The target is a ubiquitin-like domain-containing protein from the ciliate *Paramecium*, and the chain shown may be only one domain of it. The binder is a nanobody, a single antibody domain that meets its target mainly through three variable loops, CDR1 to CDR3. Every structure and every outcome described here is computed; none has been measured at the bench.

Target sequence: MGICTNKQYAQASEPPQNHRQNRLYLNYQQLANINHPLNVNHKYNNYFHIIPDTTVGKGIKMTNQYTSRLSREEWLEKRKEFWESRVEGERVYWQSIQKAIEEQDEANAQAILNACDLKLVNNSIQLLYDTSMHKYDVPVFMINEPQSFPSTKFCDAGLIQDFQETELKIKVRSNKLPQDFEIVTHTNQSVADLKTKVQESSPGIDQCRLFFKGREMKNHHLIGNYQLKDGEMVQAFM

Starting binder sequence: DVQLQASGGGSVQAGGSLRLSCVASQNFSGFLALGWYRQVPGSQRERVALIFMKQTTYAGSVEGRFTISRDNAKNSIYLQMNNLKPEDSAVYYCRANGAKTYWGQGTQVTVSS

Predicted structure:
């Protein structure tokens, strides 16, 4: 039956112009599938969970619904980080995409994209390509709000505020020093206290960022929250 | 409706220059983007230069040689083409984008060796 052929979306993309472009377009159609292992949303699985077989939004901004572990404030910051970290593609096209997302009117949003000759995969702003066939992946959290926002900040969830005084001997690797050094600390001390000890071992350094297993250690956290064990390595960026 | 009239094409030897003009029948202030495209017979139209808001972008093959500009008082855009090459030979079309897309009728550029 032809009910599913009701054309609610914009017209199909122009036919691929050559064999190479056609192959890229077909790859983009596969990548736009939310279940594809390389779909951009999987980079954010620690924060957001896509809900299968759901729909929110309208027109080119239709997406699956999703849940968020981030509070509204953290979600807004994640969106800001996304815009600020785009090094791929061209700046003019990212600006067109951002303006289209912010535009409330469907026709105006499409006009903004059309003005830059940006093409949609599957009539969705989730994946676009430019005249050079460079792709632009837009995760769902940049397009629509989640089902709800938790009231508790993600960064604060599961933090233990009361640790026994347990001694830890840890190793520090600095980007400024040729050799590792040891620091003695305690699980009930703050990361700020640890940074002070690291800076005392590195004269002339007025700020310090510490990382454990790729996670930046926050000043107000107690060290025990990072589950460091004796002899483990913390990286210092100074 | 908006009508666009392209002009300034012609024949020139390689290394030469041409300046294309495109005049709109109405004020340009309502357009999101203004651009120049070119087409060789048997090929699809390709974008050469674009103004989107206050930013410009160029096809890689013409960057550094072509400059797009606008004159709001004359409702015109221009394409200054320097150091022309035979592969620049094409019909050049101006385009204006607002709620709708409008094309000029084209002007022929022929670059001889």
């Amino acid at each position: 039956m032809g009910i599913c052929t009701n054309k609610q979306y914009a017209q199909a993309s122009e036919p691929p112009q050559n064999h190479r472009q056609n192959r890229l377009y077909l790859n983009y159609q596969q990548l736009a599938n939310i279940n594809h292992p390389l779909n951009v949303n999987h980079k954010y699985n620690n924060y957001f969970h896509i809900i299968p077989d759901t729909t929110v939004g309208k027109g080119i901004k239709m997406t699956n619904q999703y849940t968020s572990r981030l509070s509204r404030e953290e979600w807004l910051e994640k969106r800001k980080e996304f815009w600020e970290s785009r090094v791929e593609g061209e700046r003019v096209y990212w600006q067109s995409i951002q303006k289209a997302i912010e535009e409330q009117d469907e026709a105006n949003a499409q006009a903004i994209l059309n003005a830059c000759d940006l093409k949609l995969v599957n009539n969705s702003i989730q994946l676009l390509y430019d005249t050079s066939m460079h792709k632009y992946d837009v995760p769902v959290f940049m397009i629509n709000e989640p089902q709800s926002f938790p009231s508790t900040k993600f960064c604060d969830a599961g933090l233990i505020q009361d640790f026994q005084e347990t001694e830890l001997k840890i190793k520090v690797r600095s980007n400024k020093l040729p050799q590792d050094f040891e620091i003695v600390t305690h699980t009930n001390q703050s990361v700020a206290d640890l940074k002070t000890k690291v800076q005392e071992s590195s004269p002339g350094i007025d700020q310090c960022r510490l990382f454990f297993k790729g996670r930046e250690m926050k000043n107000h956290h107690l060290i025990g929250n990072y589950q460091l064990k004796d002899g483990e390595m913390v990286q210092a960026f100074m | 409706d908006v009508q666009l009239q392209a002009s300034g094409g012609g024949s020139v030897q390689a290394g030469g220059s041409l300046r294309l003009s495109c005049v709109a029948s109405q004020n340009f202030s309502g357009f999101l983007a203004l651009g120049w495209y070119r087409q060789v017979p048997g090929s699809q139209r390709e974008r050469v230069a674009l103004i989107f808001m206050k930013q410009t972008t160029y096809a890689g093959s013409v960057e550094g040689r072509f400059t797009i500009s606008r004159d709001n008082a004359k409702n015109s855009i221009y394409l200054q083409m320097n150091n022309l090459k035979p592969e620049d030979s094409a019909v050049y079309y101006c385009r204006a984008n607002g709620a709708k897309t409008y094309w000029g009728q084209g002007t022929q550029v022929t670059v001889s060796s």

Residues are numbered sequentially along each chain as shown, not by an antibody scheme.

The site on the target is largely helical. Val92, Ala111, Ile112 and Ala115 give it a nonpolar surface, and charged residues lie around them: Glu90, Lys99 and Asp117. In the starting model, the binder's CDR1 and CDR2 cover much of the nonpolar area, while its framework residues Tyr37 and Arg47 and its CDR3 residue Arg95 all engage the target's Asp117.

### Trial 1: Arg95→Leu

The first replacement is Arg95→Leu, in CDR3. In the parent sequence, here the starting design, the arginine side chain hydrogen-bonds to the backbone of the target's Ala115 and forms a salt bridge with Asp117.

The predicted effect is strongly negative, and the parent sequence stays as it was. With leucine, the model no longer places the binder on the site with any confidence, so there are no new contacts to interpret. A likely reason is that leucine, being uncharged and nonpolar, can replace neither the salt bridge nor the hydrogen bond.

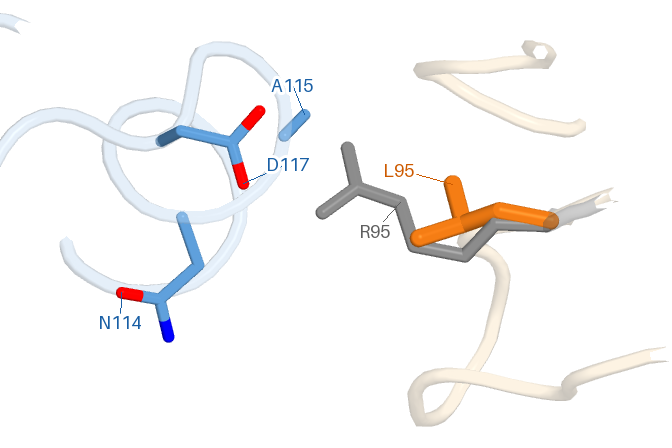
Arg95→Leu laid onto the earlier design's pose, with the old side chain in gray, the new one in orange, and the target's Asn114, Ala115 and Asp117 in blue. Throughout, dashed lines are the polar contacts of just the one model drawn; some don't hold up in repeat predictions, and the text doesn't count them.

### Trial 2: Met53→Glu

Met53 sits in CDR2, where its side chain rests against the target's Lys99. This replacement exchanges a nonpolar side chain for a negatively charged one.

Met53→Glu is expected to enhance affinity, by a plain margin, and it is carried forward into the parent sequence. Glu53 keeps the contact with Lys99 and adds a salt bridge to it. Nearby, the binder's Phe52 also gains a contact with Ile112. The pairing of opposite charges probably accounts for much of the gain, since methionine could offer Lys99 only nonpolar contact.

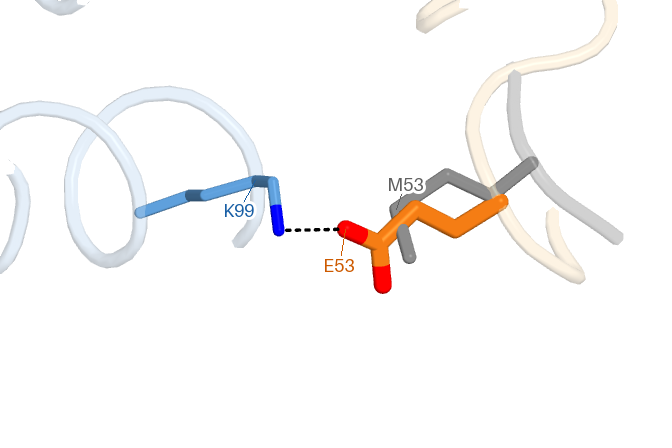
Met53→Glu beside the target's Lys99.

### Trial 3: Lys100→Arg

Lys100 lies in CDR3 and has no steady contact with the target. The replacement, Lys100→Arg, keeps the positive charge and changes the group that carries it.

The predicted effect is neutral: the variant scores level with the parent sequence, which is retained. Arg100 finds no steady partner either. An exchange of like charges away from the interface would be expected to matter little.

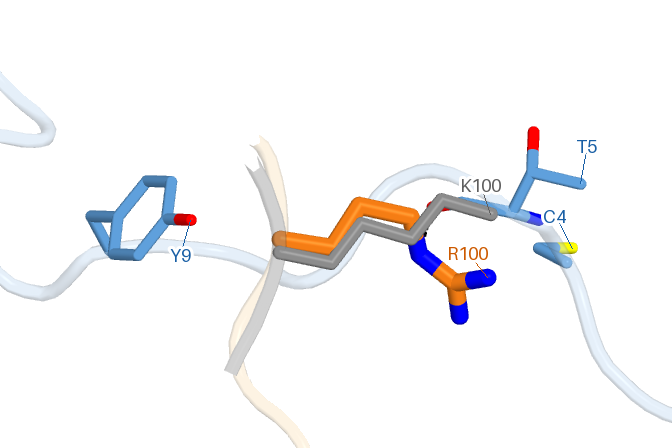
Lys100→Arg, with the target's Cys4, Thr5 and Tyr9 shown.

### Trial 4: Thr57→Phe

Thr57, at the far end of CDR2, does two things in the parent sequence: it hydrogen-bonds to the target's Glu90 and packs against Val92. Thr57→Phe puts a large aromatic ring in place of this small polar side chain.

A large predicted loss follows, and the replacement is not kept. Phe57 still touches Val92, but the hydrogen bond to Glu90 is gone and the whole binder sits differently. Leu50 loses its contact with Cys116, and Gln55 its contact with Val92. Phenylalanine has no polar group to offer Glu90, and its bulk may also contribute to the shift.

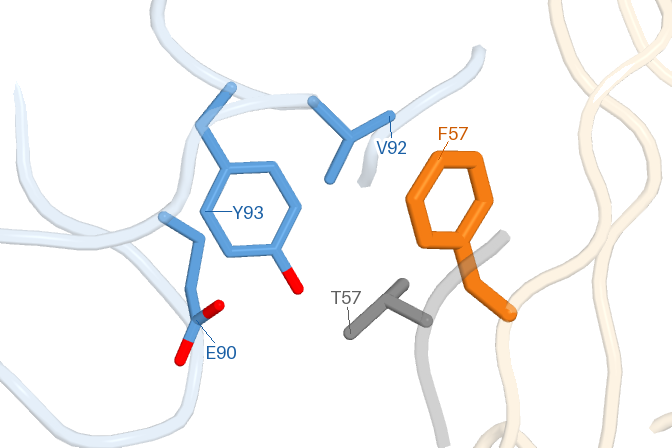
Thr57→Phe near the target's Glu90, Val92 and Tyr93.

### Trial 5: Phe52→Tyr

Phe52 is at the center of the CDR2 contact, packed against the target's Val92, Ser96, Ile112 and Cys116. Phe52→Tyr keeps the aromatic ring and adds a single hydroxyl group.

This variant scores far below the parent sequence, which remains unchanged. Tyr52 still packs on Val92, Ser96 and Cys116, and it touches Ala115, but contact with Ile112 is lost. The neighboring Thr57 also loses both its hydrogen bond to Glu90 and its packing on Val92. The added polar group may be poorly accommodated on this mostly nonpolar surface, though the contacts alone do not fully explain so large a drop.

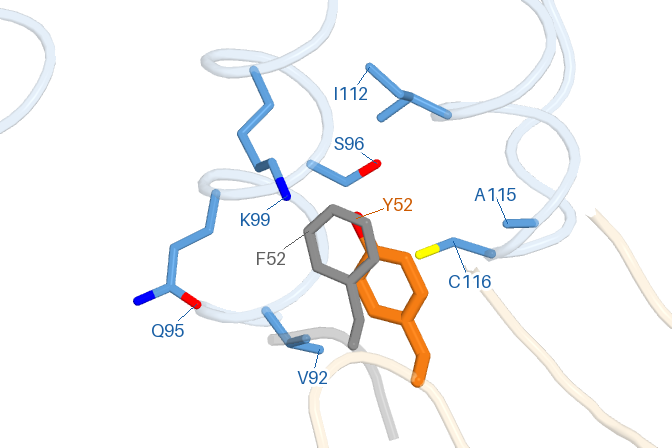
Phe52→Tyr among the target's Val92, Gln95, Ser96, Lys99, Ile112, Ala115 and Cys116.

### Trial 6: Leu32→Tyr

In CDR1, Leu32 packs against Ala111 and Ile112 of the target. Leu32→Tyr substitutes a larger, aromatic side chain that also carries a hydroxyl.

The model predicts a plain gain, and tyrosine joins Glu53 in the parent sequence. Tyr32 holds on to both earlier contacts and reaches Lys99 as well. Its greater size probably lets it cover more of the target surface than leucine does.

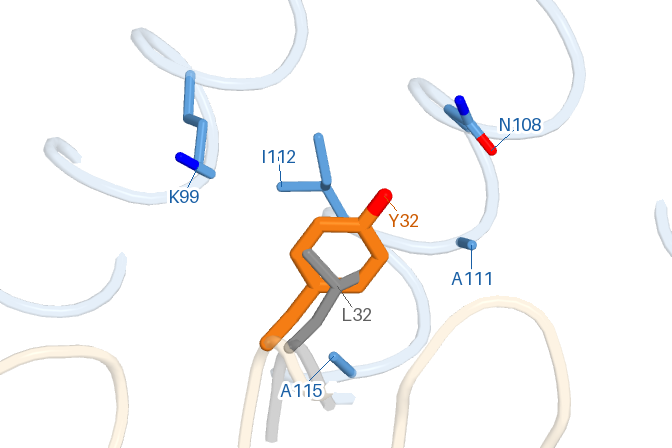
Leu32→Tyr against the target's Lys99, Asn108, Ala111, Ile112 and Ala115.

### Trial 7: Ala99→Leu

Ala99, in CDR3, makes only marginal contact with the target's Ala111. Ala99→Leu extends this short side chain into a bulkier nonpolar one.

No real change in affinity is expected, so the parent sequence keeps its alanine. Leu99 does pack against Ala107 and Asn108, yet the extra contact brings no predicted benefit. The contacts do not show why; one possibility is that partly polar surroundings offer leucine little reward.

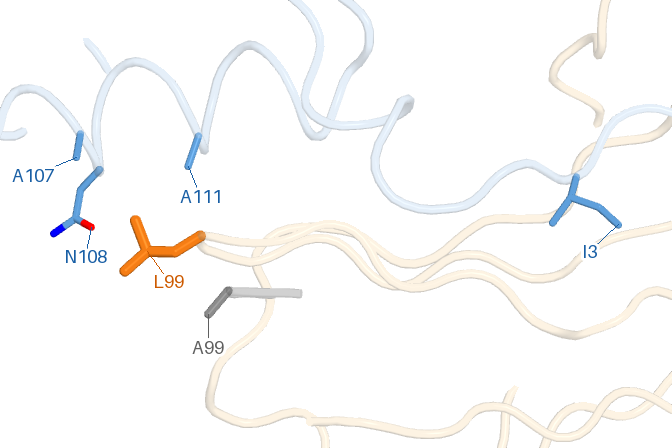
Ala99→Leu near the target's Ile3, Ala107, Asn108 and Ala111.

### Trial 8: Asn97→Ala

Asn97 is another CDR3 residue, and it packs on the target's Ala115. Asn97→Ala removes the polar amide and leaves a small nonpolar side chain.

Here the predicted effect is positive and plain, and the replacement is carried forward alongside Glu53 and Tyr32. Ala97 still packs on Ala115. Arg95, two positions earlier, gains a side-chain hydrogen bond to the backbone of Asn114 and packing on Ala115, in addition to its existing interactions. A small nonpolar residue probably suits Ala115 better than an amide with no hydrogen-bonding partner on the target.

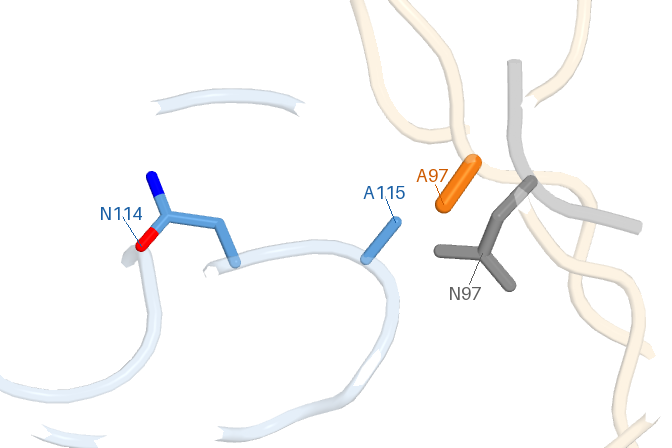
Asn97→Ala beside the target's Asn114 and Ala115.

### Trial 9: Ala99→Leu

Ala99→Leu returns, now in a parent sequence that carries Ala97. As before, the alanine at position 99 only grazes the target's Ala111.

The variant again scores about level with its parent, and alanine stays. Leu99 makes the same contacts with Ala107 and Asn108 as it did earlier. The change at position 97 therefore does not alter the verdict: in both settings, added nonpolar contact here earns nothing in the prediction.

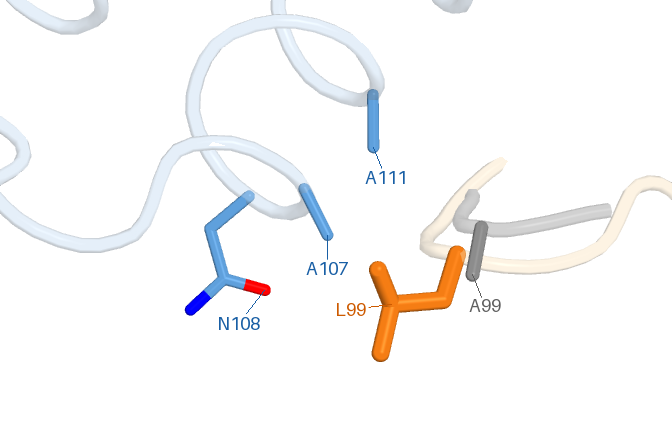
Ala99→Leu in the Ala97 background, near the target's Ala107, Asn108 and Ala111.

### Trial 10: Leu34→Phe

Leu34 belongs to CDR1 but has no steady contact with the target. Leu34→Phe exchanges one nonpolar side chain for a larger, aromatic one.

Predicted affinity is essentially unchanged, and the parent sequence stands. Phe34 does not reach the target either, which fits the absence of any clear effect.

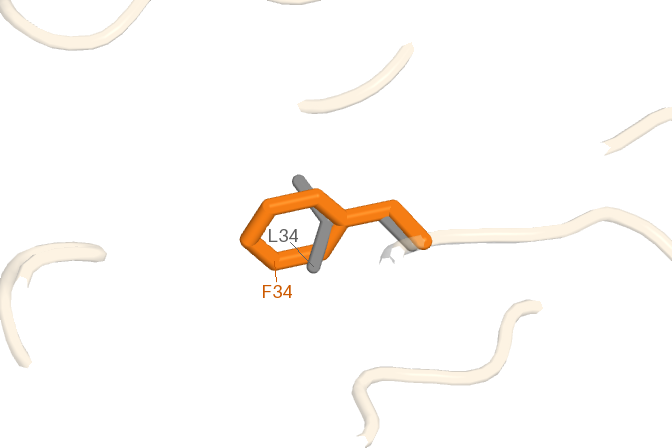
Leu34→Phe, with no target residue close enough to be drawn.

### Trial 11: Thr57→Ala

This trial returns to Thr57, which hydrogen-bonds to Glu90 and packs on Val92. Thr57→Ala trims the side chain and removes its hydroxyl.

The replacement is expected to reduce affinity, plainly though less severely than phenylalanine did at this position, and it is not kept. Ala57 retains the contact with Val92, but the binder shifts. Arg47 gives up its salt bridge with Asp117 and its hydrogen bond to the backbone of Cys116, and pairs with Glu90 instead; Glu53 gains packing on Lys99. Alanine and phenylalanine differ greatly in size but both lack the hydroxyl, so the lost hydrogen bond is a likely shared cause.

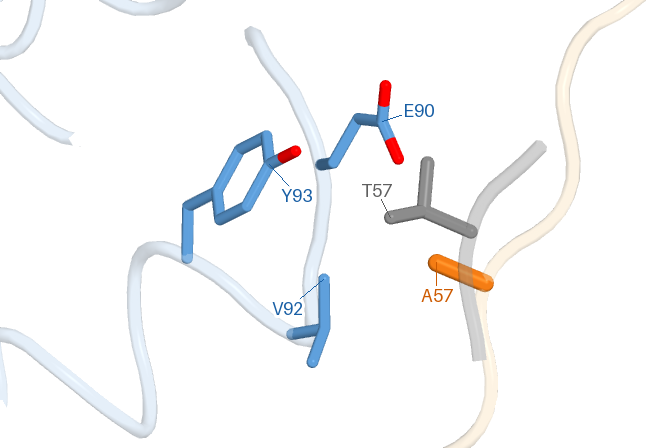
Thr57→Ala near the target's Glu90, Val92 and Tyr93.

### Trial 12: Gly30→Ile

Gly30 is a CDR1 residue with no steady contact with the target. Gly30→Ile gives this position a branched nonpolar side chain.

The result is about even with the parent sequence, which is retained. Ile30 makes no steady contact, so the interface offers no reason to expect a difference.

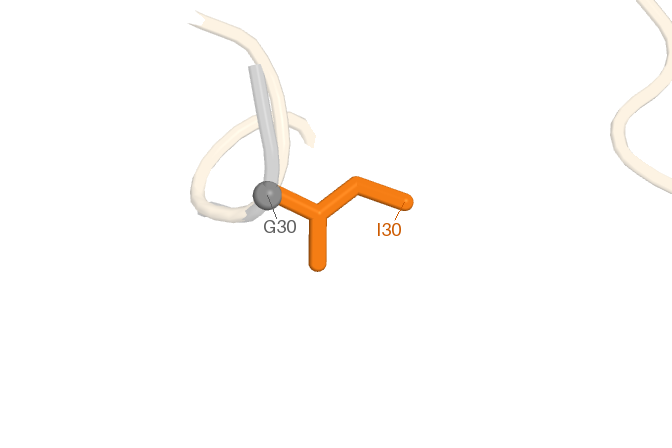
Gly30→Ile, with no target residue close enough to be drawn.

### Trial 13: Lys100→Arg

Lys100→Arg is examined again, now with Tyr32 and Ala97 in place. The lysine still lacks a steady partner on the target.

Once more the predicted effect is neutral, and lysine remains. Arg100 just brushes the target's Asn6, a contact probably too slight to matter.

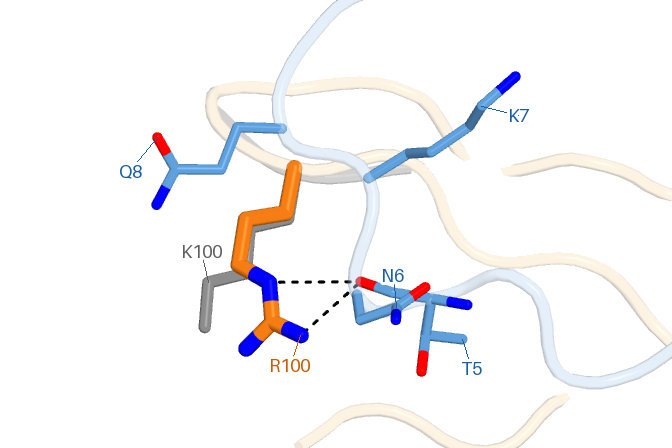
Lys100→Arg near the target's Thr5, Asn6, Lys7 and Gln8.

### Trial 14: Arg95→Asp

By this stage Arg95 hydrogen-bonds to the backbone of Asn114 and Ala115, packs on Ala115 and forms a salt bridge with Asp117. Arg95→Asp reverses the charge.

The variant scores far below the parent sequence and is not adopted. As with leucine at this position, the model finds no dependable placement for the binder. Neither side chain can form the salt bridge with Asp117, and aspartate would be expected to repel it.

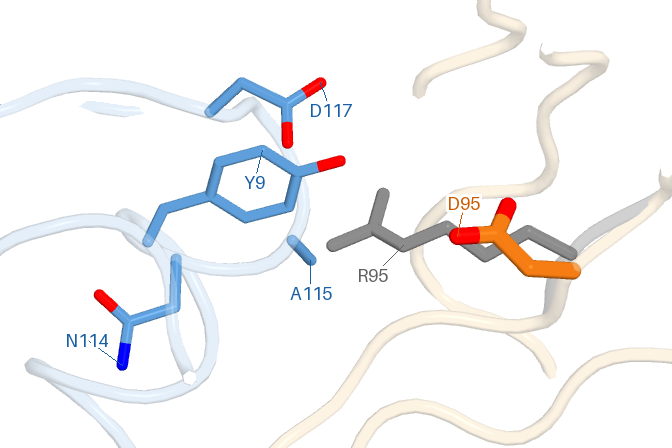
Arg95→Asp laid onto the earlier design's pose, with the target's Tyr9, Asn114, Ala115 and Asp117.

### The resulting design

The best design overall carries Leu32→Tyr/Met53→Glu/Asn97→Ala, and its predicted gain over the starting sequence is large. The model places it on the site with confidence.

Final binder sequence: DVQLQASGGGSVQAGGSLRLSCVASQNFSGFYALGWYRQVPGSQRERVALIFEKQTTYAGSVEGRFTISRDNAKNSIYLQMNNLKPEDSAVYYCRAAGAKTYWGQGTQVTVSS

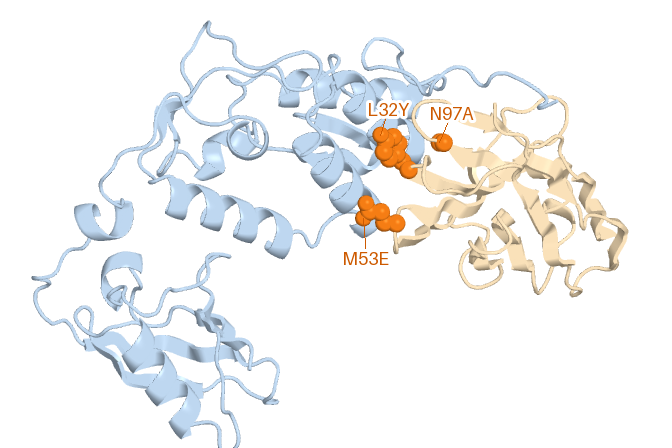
The complete complex, with the target in pale blue, the binder in pale orange, and the side chains that differ from the start as orange spheres.

### What this target wants from a binder

The predictions favor a positive charge at position 95, facing Asp117: both leucine and aspartate are predicted to be far worse there. They favor a negative charge at position 53, where glutamate can pair with Lys99. At position 57 they favor threonine, whose small polar side chain reaches Glu90; neither alanine nor phenylalanine holds that bond.

Against the nonpolar surface, the predictions favor phenylalanine at position 52, tyrosine over leucine at position 32, and alanine over asparagine at position 97. An added hydroxyl thus accompanies a loss at 52 but a gain at 32, so aromatic residues are best judged position by position.

Tyr37, Arg47, Leu50 and Gln55 also touch the target in the final model, but they were never replaced, so their importance is inferred from contacts alone. Positions 30, 34, 99 and 100 tolerate the replacements tried without clear benefit. What the predictions advise against is removing the charge at 95, giving up the polar contact at 57, or assuming that extra contact, as at 99, must improve binding.